# Editing a nanobody against HapK

The target is the bacterial REDY-like protein HapK.

Target sequence: MKERTLIVLFNLKDGVSEKDYEKWAKEVDIPIAGSLKSVRDFKLYRTEGIFGSDAVPPYQYIEVLDISDFDSLPNDIASEPKMNDVANKFQSLADSPIFLVTERFAG

Starting nanobody, numbered sequentially along the chain: QLQLVESGGGLVQAGGSMRLSCAASRNIILFALGWHRQAPGKQRELVAKIVGDIIDYADSVKGRFTISRDNTKNTVYLQMNSLKVEDTAVYYCAAENLLIGKTYWGQGTQVTVSS

Computed backbone of the complex, before any changes:
């Protein structure tokens, strides 16, 4: 099994309400994407700021998905019809999101 | 920013075979991959699609064409057998990011089937 942590960094598109995004994420994104067989955990973080700085943080939101088998993830996505709508909805809300595929090397 | 480059096209006689390749500029494991084609004066149509291990073909090519992928080489293939004049088209590689639904397209490669 090929364990990976998928980290997603993004801002909302102009005109997208944080409240509306967060409601959708809690009610739709996490339950559906979090139910995929190879997704062990799905956490979503709202950035509160940069520690020790007044600078505007580069990203409003961070997703962290613990993937138990990265090679199986495409099949799991393809096997859940609702994921197509989830991906399309996310694309409509997030401004050029960055998806980091990471491997834990320590801890 | 995924770049796709098709190769392997050219001229072939009806009944012949040809293999197309599509090289991706980065890892393709979280992408739905496909081949589309566009004949002169016609709309672009899906030929074959592969997502993980799930494969789908257009009715017109079933039994004659085979899509495959090699994730270690970031490459998608289309093996075309029993070619017909009606298969003449520009063939495009497509990759859809499964997480955000964004689709990337290659520039196309010409396949010409002569009688």
């Amino acid at each position: 099994m090929k364990e990976r942590t998928l980290i997603v960094l993004f801002n909302l598109k102009d005109g997208v309400s944080e409240k509306d995004y967060e409601k959708w994420a809690k009610e739709v994104d996490i339950p559906i994407a979090g139910s995929l067989k190879s997704v062990r955990d799905f956490k979503l973080y709202r950035t509160e700021g940069i520690f020790g700085s007044d600078a505007v943080p580069p990203y409003q939101y961070i997703e962290v998905l613990d993937i138990s088998d990265f090679d199986s993830l495409p099949n799991d996505i393809a096997s859940e019809p609702k994921m197509n709508d989830v991906a399309n909805k996310f694309q409509s809300l997030a401004d050029s999101p960055i998806f980091l595929v990471t491997e834990r090397f320590a801890g | 920013q995924l770049q796709l480059v098709e190769s392997g096209g050219g001229l072939v006689q009806a009944g012949g075979s040809m293999r197309l390749s599509c090289a991706a500029s980065r890892n393709i494991i979280l992408f739905a991959l496909g081949w589309h084609r566009q004949a002169p004066g016609k709309q672009r149509e899906l030929v074959a699609k592969i997502v993980g291990d799930i494969i789908d073909y257009a009715d017109s090519v079933k039994g004659r064409f085979t899509i495959s992928r090699d994730n270690t080489k970031n490459t998608v293939y289309l093996q075309m057998n029993s070619l017909k004049v009606e298969d003449t088209a520009v063939y495009y590689c497509a990759a859809e990011n499964l997480l955000i639904g964004k689709t990337y397209w290659g520039q196309g490669t010409q396949v010409t089937v002569s009688s």

All structures and binding effects described here are computed predictions, not laboratory measurements.

## 1. I29->H and L98->M

The first mutant combines I29->H in CDR1 with L98->M in CDR3 and is predicted to be neutral. H29 keeps isoleucine's contacts with target F70 and D71, adds P74 and hydrogen-bonds to the F70 backbone. M98 lies against target P74 and I77, as leucine does, and also reaches A78. The extra contacts bring no net gain, so the starting design remains the running best.

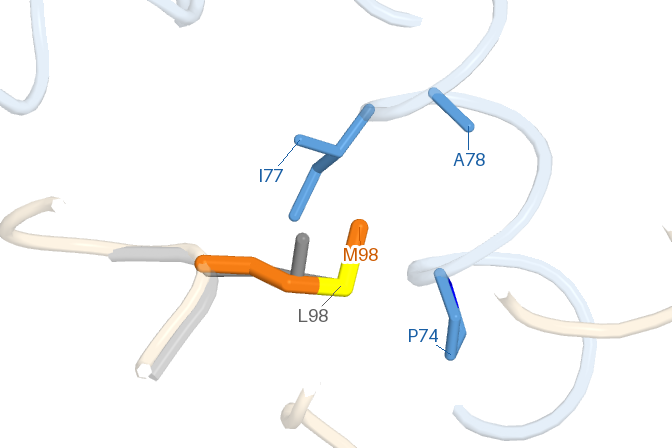
L98->M near target P74, I77 and A78, with the old side chain gray, the new one orange and target residues blue. Throughout, dashed lines are the polar contacts of just the one model drawn; the text counts only contacts that most of the models share.

## 2. E96->R

E96->R in CDR3 is predicted to be beneficial and is carried forward. Glutamate only grazes target N84, whereas arginine hydrogen-bonds to the helical residues N84 and N88. Binder I100 also gains contact with target P97. Arginine's length and hydrogen-bond donors probably suit the asparagines' carbonyl oxygens.

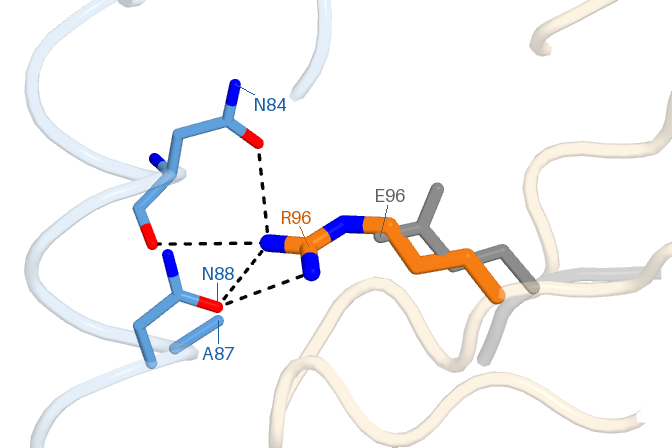
E96->R beside target N84, A87 and N88.

## 3. G52->A and I100->V

With G52->A in CDR2 and I100->V in CDR3, the mutant ranks lower than the running best and is dropped. A52 rests against target P74 and N75, which glycine only brushes. V100 retains contact with target F90, Q91, P97 and F99 and adds a backbone hydrogen bond with Q91, while binder L99 reaches target I77. These apparent gains do not explain the decline.

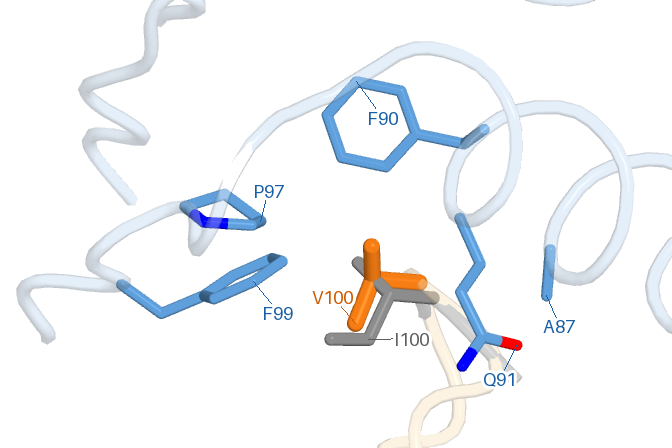
I100->V among target A87, F90, Q91, P97 and F99.

## 4. G52->Q and L99->V

Pairing G52->Q with L99->V is predicted to be strongly deleterious, and neither is kept. In the running best, G52 skims target P74 and N75, and binder L99 meets target F99 on a strand. The mutant cannot be placed reliably on HapK. Glutamine may crowd the helix, or valine may be too short to replace leucine.

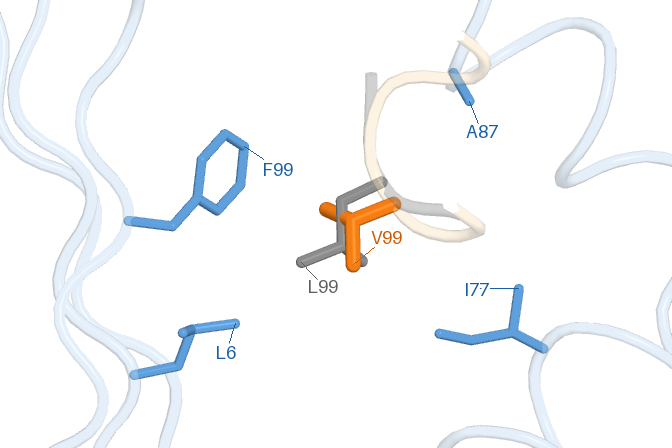
L99->V with target L6, I77, A87 and F99.

## 5. I29->E and I100->N

After I29->E and I100->N, the modelled interface improves, making this mutant the running best. E29 gives up isoleucine's packing against target F70 and D71 and puts a negative charge near that of D71. N100 keeps target F90 and F99 but loses Q91 and P97. The contacts do not account for the gain, though evidently neither position requires a hydrophobic side chain.

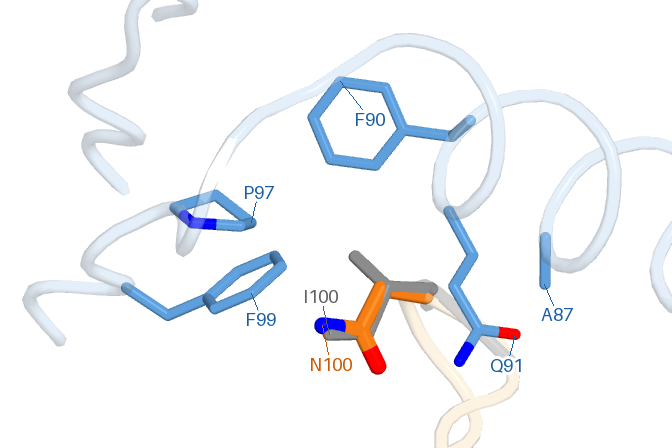
I100->N among target A87, F90, Q91, P97 and F99.

## 6. V51->I and N100->L

Together, V51->I and N100->L are predicted to be neutral, and the running best stands. In CDR2, I51 touches target A78 just as valine does. L100 adds target Q91 and P97 to asparagine's contacts and forms a backbone hydrogen bond with Q91, while binder L99 gains target I77. Restoring a hydrophobic residue at 100 brings no evident advantage in this pairing.

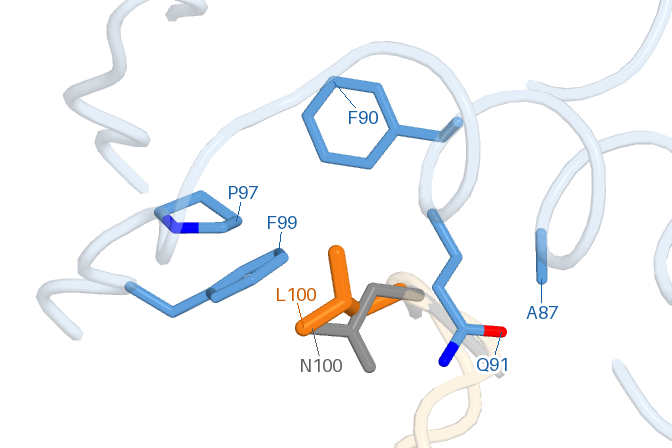
N100->L among target A87, F90, Q91, P97 and F99.

## 7. L98->I and G101->F

The CDR3 mutant carrying L98->I and G101->F ranks far lower and is discarded. I98 preserves the contacts with target P74 and I77, and F101 presses against target A87 and Q91, which glycine scarcely meets. However, binder L30 loses target L73 and P74, and binder N100 loses target F90. The bulky ring or the altered branching at 98 may shift the nanobody enough to disturb even CDR1.

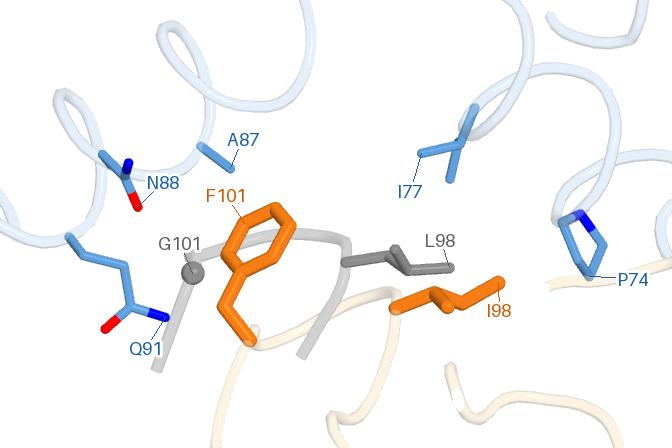
L98->I and G101->F with target P74, I77, A87, N88 and Q91.

## 8. D53->T and N97->F

The combination of D53->T in CDR2 and N97->F in CDR3 ranks higher and becomes the running best. T53 keeps aspartate's backbone and side-chain hydrogen bonds to target N75, with less packing. Binder F97 settles against target F99, which asparagine hardly reaches. This aromatic pairing is a plausible source of the gain, but removing the charge at 53 could also contribute.

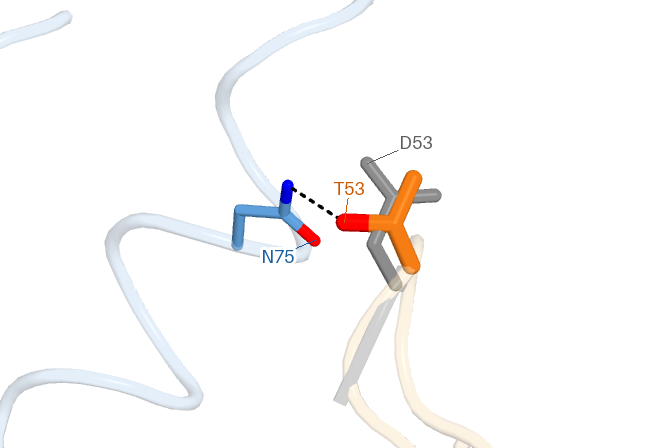
D53->T beside target N75.

## 9. G52->L and N100->R

With G52->L and N100->R, the modelled interface deteriorates sharply, so both are dropped. Beforehand, G52 lies at the edge of target P74 and N75, and N100 touches target F99. Afterwards, no dependable binding arrangement emerges. Either larger side chain might exceed the available space.

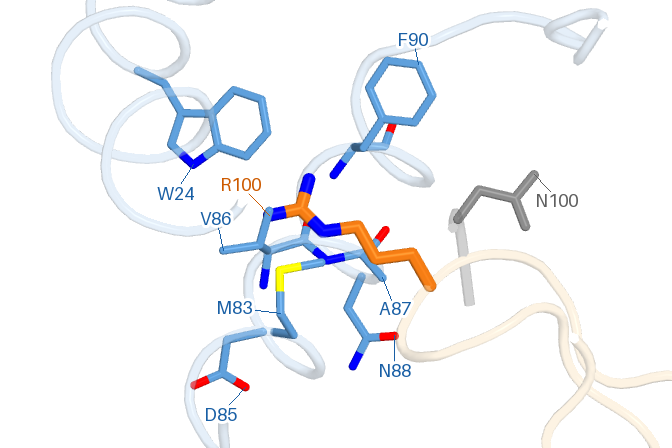
N100->R laid onto the earlier design's pose, with target W24, M83, D85, V86, A87, N88 and F90.

## 10. G52->N and K102->G

G52->N with K102->G is predicted to be deleterious, leaving the running best unchanged. N52 turns glycine's faint contact with target P74 and N75 into packing, and hydrogen-bonds to N75 and the D71 backbone. Where lysine only grazes target Q91, the G102 backbone bonds to it. Binder N100 and G101 gain hydrogen bonds to target Q91 and A87, respectively, and binder L99 meets target I77. The richer contacts leave the result unexplained, although backbone strain or added loop flexibility could offset them.

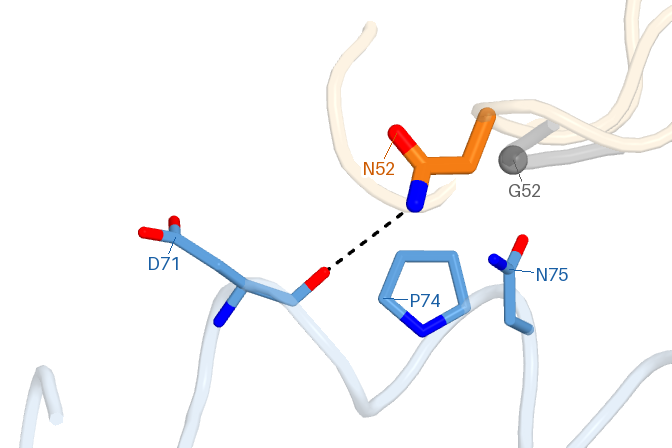
G52->N beside target D71, P74 and N75.

## 11. F97->P

On its own, F97->P ranks far lower and is rejected. Proline loses the ring's contact with target F99 and finds no lasting replacement. Binder L99 gains target I77 and binder G101 forms a backbone hydrogen bond with target A87, but binder L30 lets go of target L73 and P74. Both the missing aromatic ring and proline's constraint on the CDR3 backbone may be responsible.

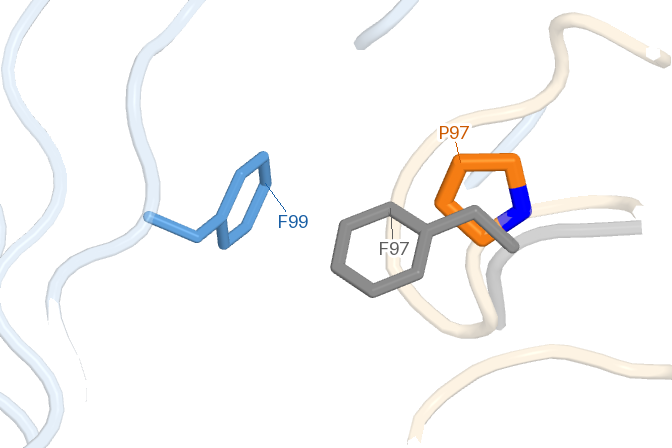
F97->P beside target F99.

## 12. V51->I

Tested alone, V51->I ranks level with the running best and is not adopted. Both side chains sit against target P74 and A78. This patch seems to accommodate an extra carbon without rewarding it.

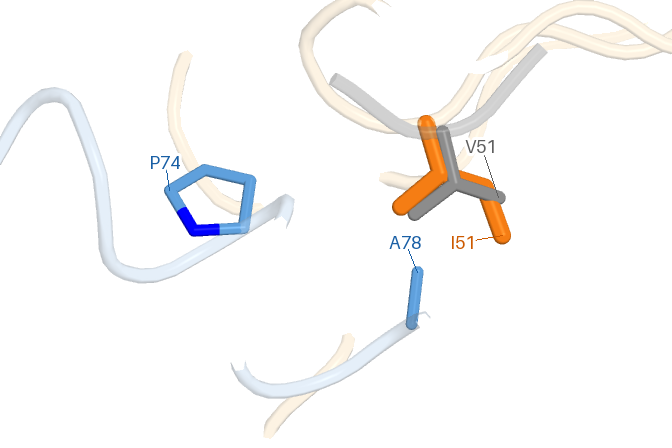
V51->I beside target P74 and A78.

## 13. G52->Y and T53->A

The CDR2 edits G52->Y and T53->A are predicted to be strongly deleterious together and are set aside. The running best has G52 lightly touching target P74 and N75 and T53 hydrogen-bonded to N75, whereas the mutant's placement is uncertain. Tyrosine may not fit beside the helix, and alanine lacks threonine's hydrogen-bonding hydroxyl.

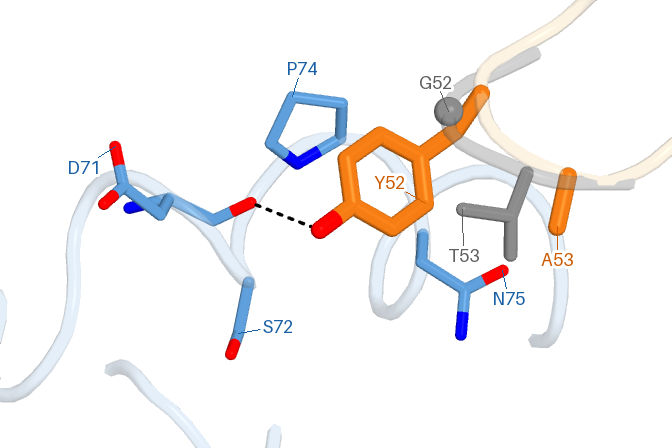
G52->Y and T53->A with target D71, S72, P74 and N75.

## 14. L30->M and R96->H

When L30->M accompanies R96->H, the modelled interface deteriorates, and the running best stays. M30 covers target F70, L73 and P74 as leucine does. H96 loses arginine's hydrogen bonds to target N84 and N88 and makes no persistent contact. Histidine's shorter reach is the likelier cause, though methionine's effect is not isolated.

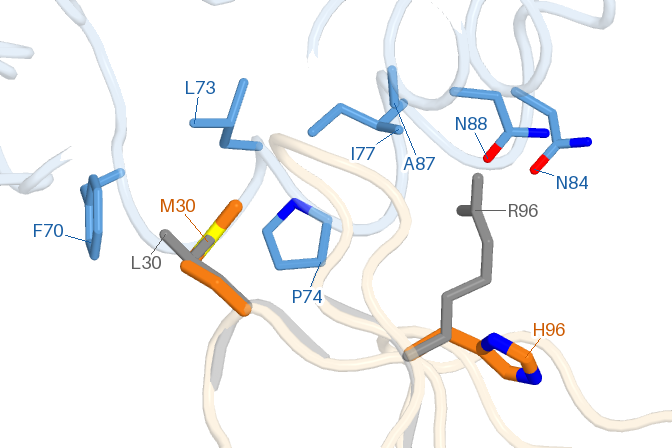
L30->M and R96->H with target F70, L73, P74, I77, N84, A87 and N88.

## 15. F97->W and L99->V

The mutant with F97->W and L99->V ranks far lower and is not retained. Before the edits, both binder residues lean on target F99, and L99 also touches target L6. After them, the complex cannot be modelled with confidence. Enlarging one side chain while shortening the other may spoil the fit to these strands, even though both remain hydrophobic.

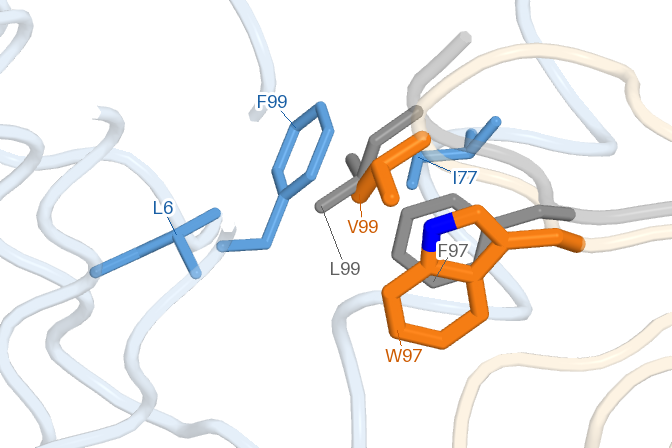
F97->W and L99->V with target L6, I77 and F99.

## 16. L33->V

L33->V in CDR1 is predicted to be neutral, so leucine stays. Neither residue makes sustained contact with HapK, which probably explains why the change in size matters little.

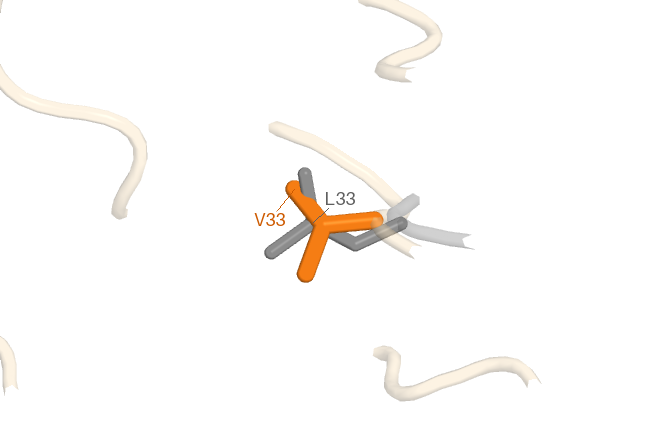
L33->V, with no target residue close enough to draw.

## 17. N100->T

N100->T leaves the ranking about the same and is not carried forward. Threonine keeps the contact with target F99 and adds F90 and Q91, but binder R96 loses its hydrogen bond to target N88. These changes may cancel, or position 100 may simply accept several modest side chains.

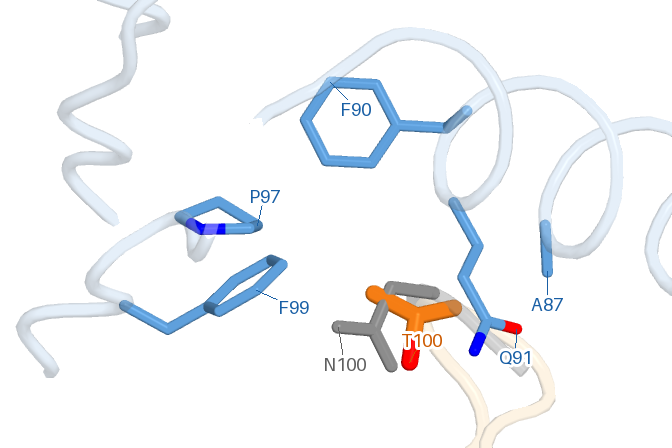
N100->T among target A87, F90, Q91, P97 and F99.

## 18. L30->R and T53->Q

With L30->R and T53->Q, the modelled interface deteriorates severely, and neither edit is kept. In the running best, L30 lies on target F70, L73 and P74, and T53 bonds to target N75. The mutant has no trustworthy bound arrangement. A charge on that nonpolar patch is probably costly, and glutamine may be too long to reproduce threonine's bonding.

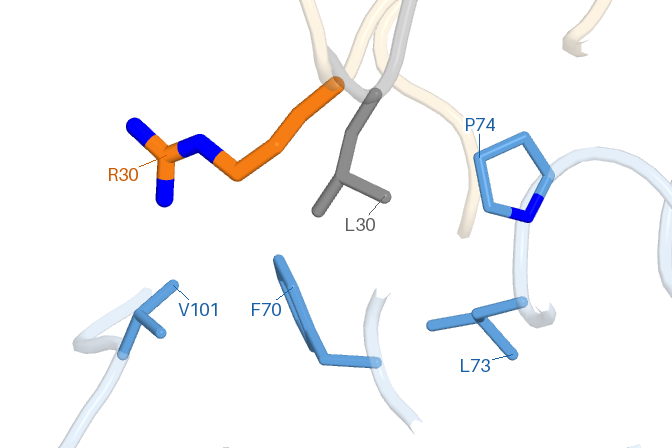
L30->R with target F70, L73, P74 and V101.

## 19. F31->D

F31->D in CDR1 is predicted to be beneficial and joins the running best. Neither residue contacts HapK consistently. Elsewhere, the backbone of binder N100 gains a hydrogen bond to target Q91, and binder E29 no longer sits close to the like charge of target D71. The effect therefore seems indirect, perhaps arising from an adjustment of CDR1.

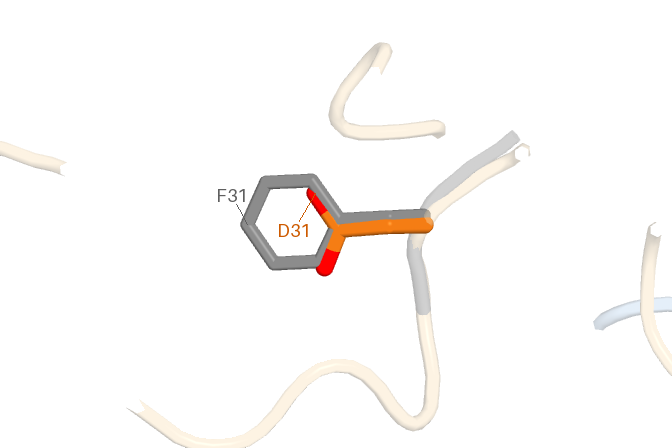
F31->D, with no target residue near enough to show.

## The overall best design

The best design carries I29->E, F31->D, D53->T, E96->R, N97->F and I100->N. It ranks far higher than the start, and its interface is predicted with confidence.

Final sequence: QLQLVESGGGLVQAGGSMRLSCAASRNIELDALGWHRQAPGKQRELVAKIVGTIIDYADSVKGRFTISRDNTKNTVYLQMNSLKVEDTAVYYCAARFLLNGKTYWGQGTQVTVSS

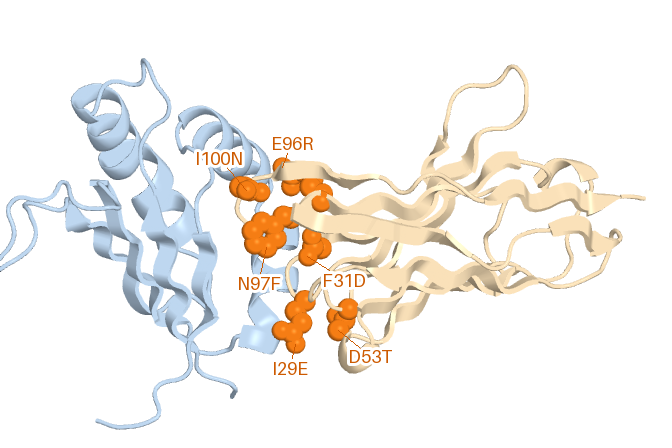
The final complex, with the target pale blue, the binder pale orange and side chains that differ from the start as orange spheres.

## What HapK wants from a binder

Along the target's helical surface from F70 to A78, the predictions favor medium-sized aliphatic side chains: binder L30 on F70, L73 and P74, binder L98 on P74 and I77, and valine or isoleucine at binder 51 on P74 and A78. Target N75 takes a short hydrogen-bonding partner, binder T53, with binder I54 alongside.

In CDR3, they favor a long donor, R96, for target N84 and N88, and the hydrophobic pair F97 and L99 against target F99. Binder position 100 is more permissive, with asparagine, threonine and apparently leucine ranking alike. Away from direct contact, aspartate is preferred to phenylalanine at binder 31.

The predictions also favor keeping binder G52, since every mutant replacing it ranks lower, although each carries a second edit. Proline at binder 97 is the clearest choice to avoid. L30->R, R96->H, L99->V and G101->F are suspect too, as are their partner edits, but appear only in pairs. Added contacts alone are a poor guide, as several mutants gain them without ranking higher.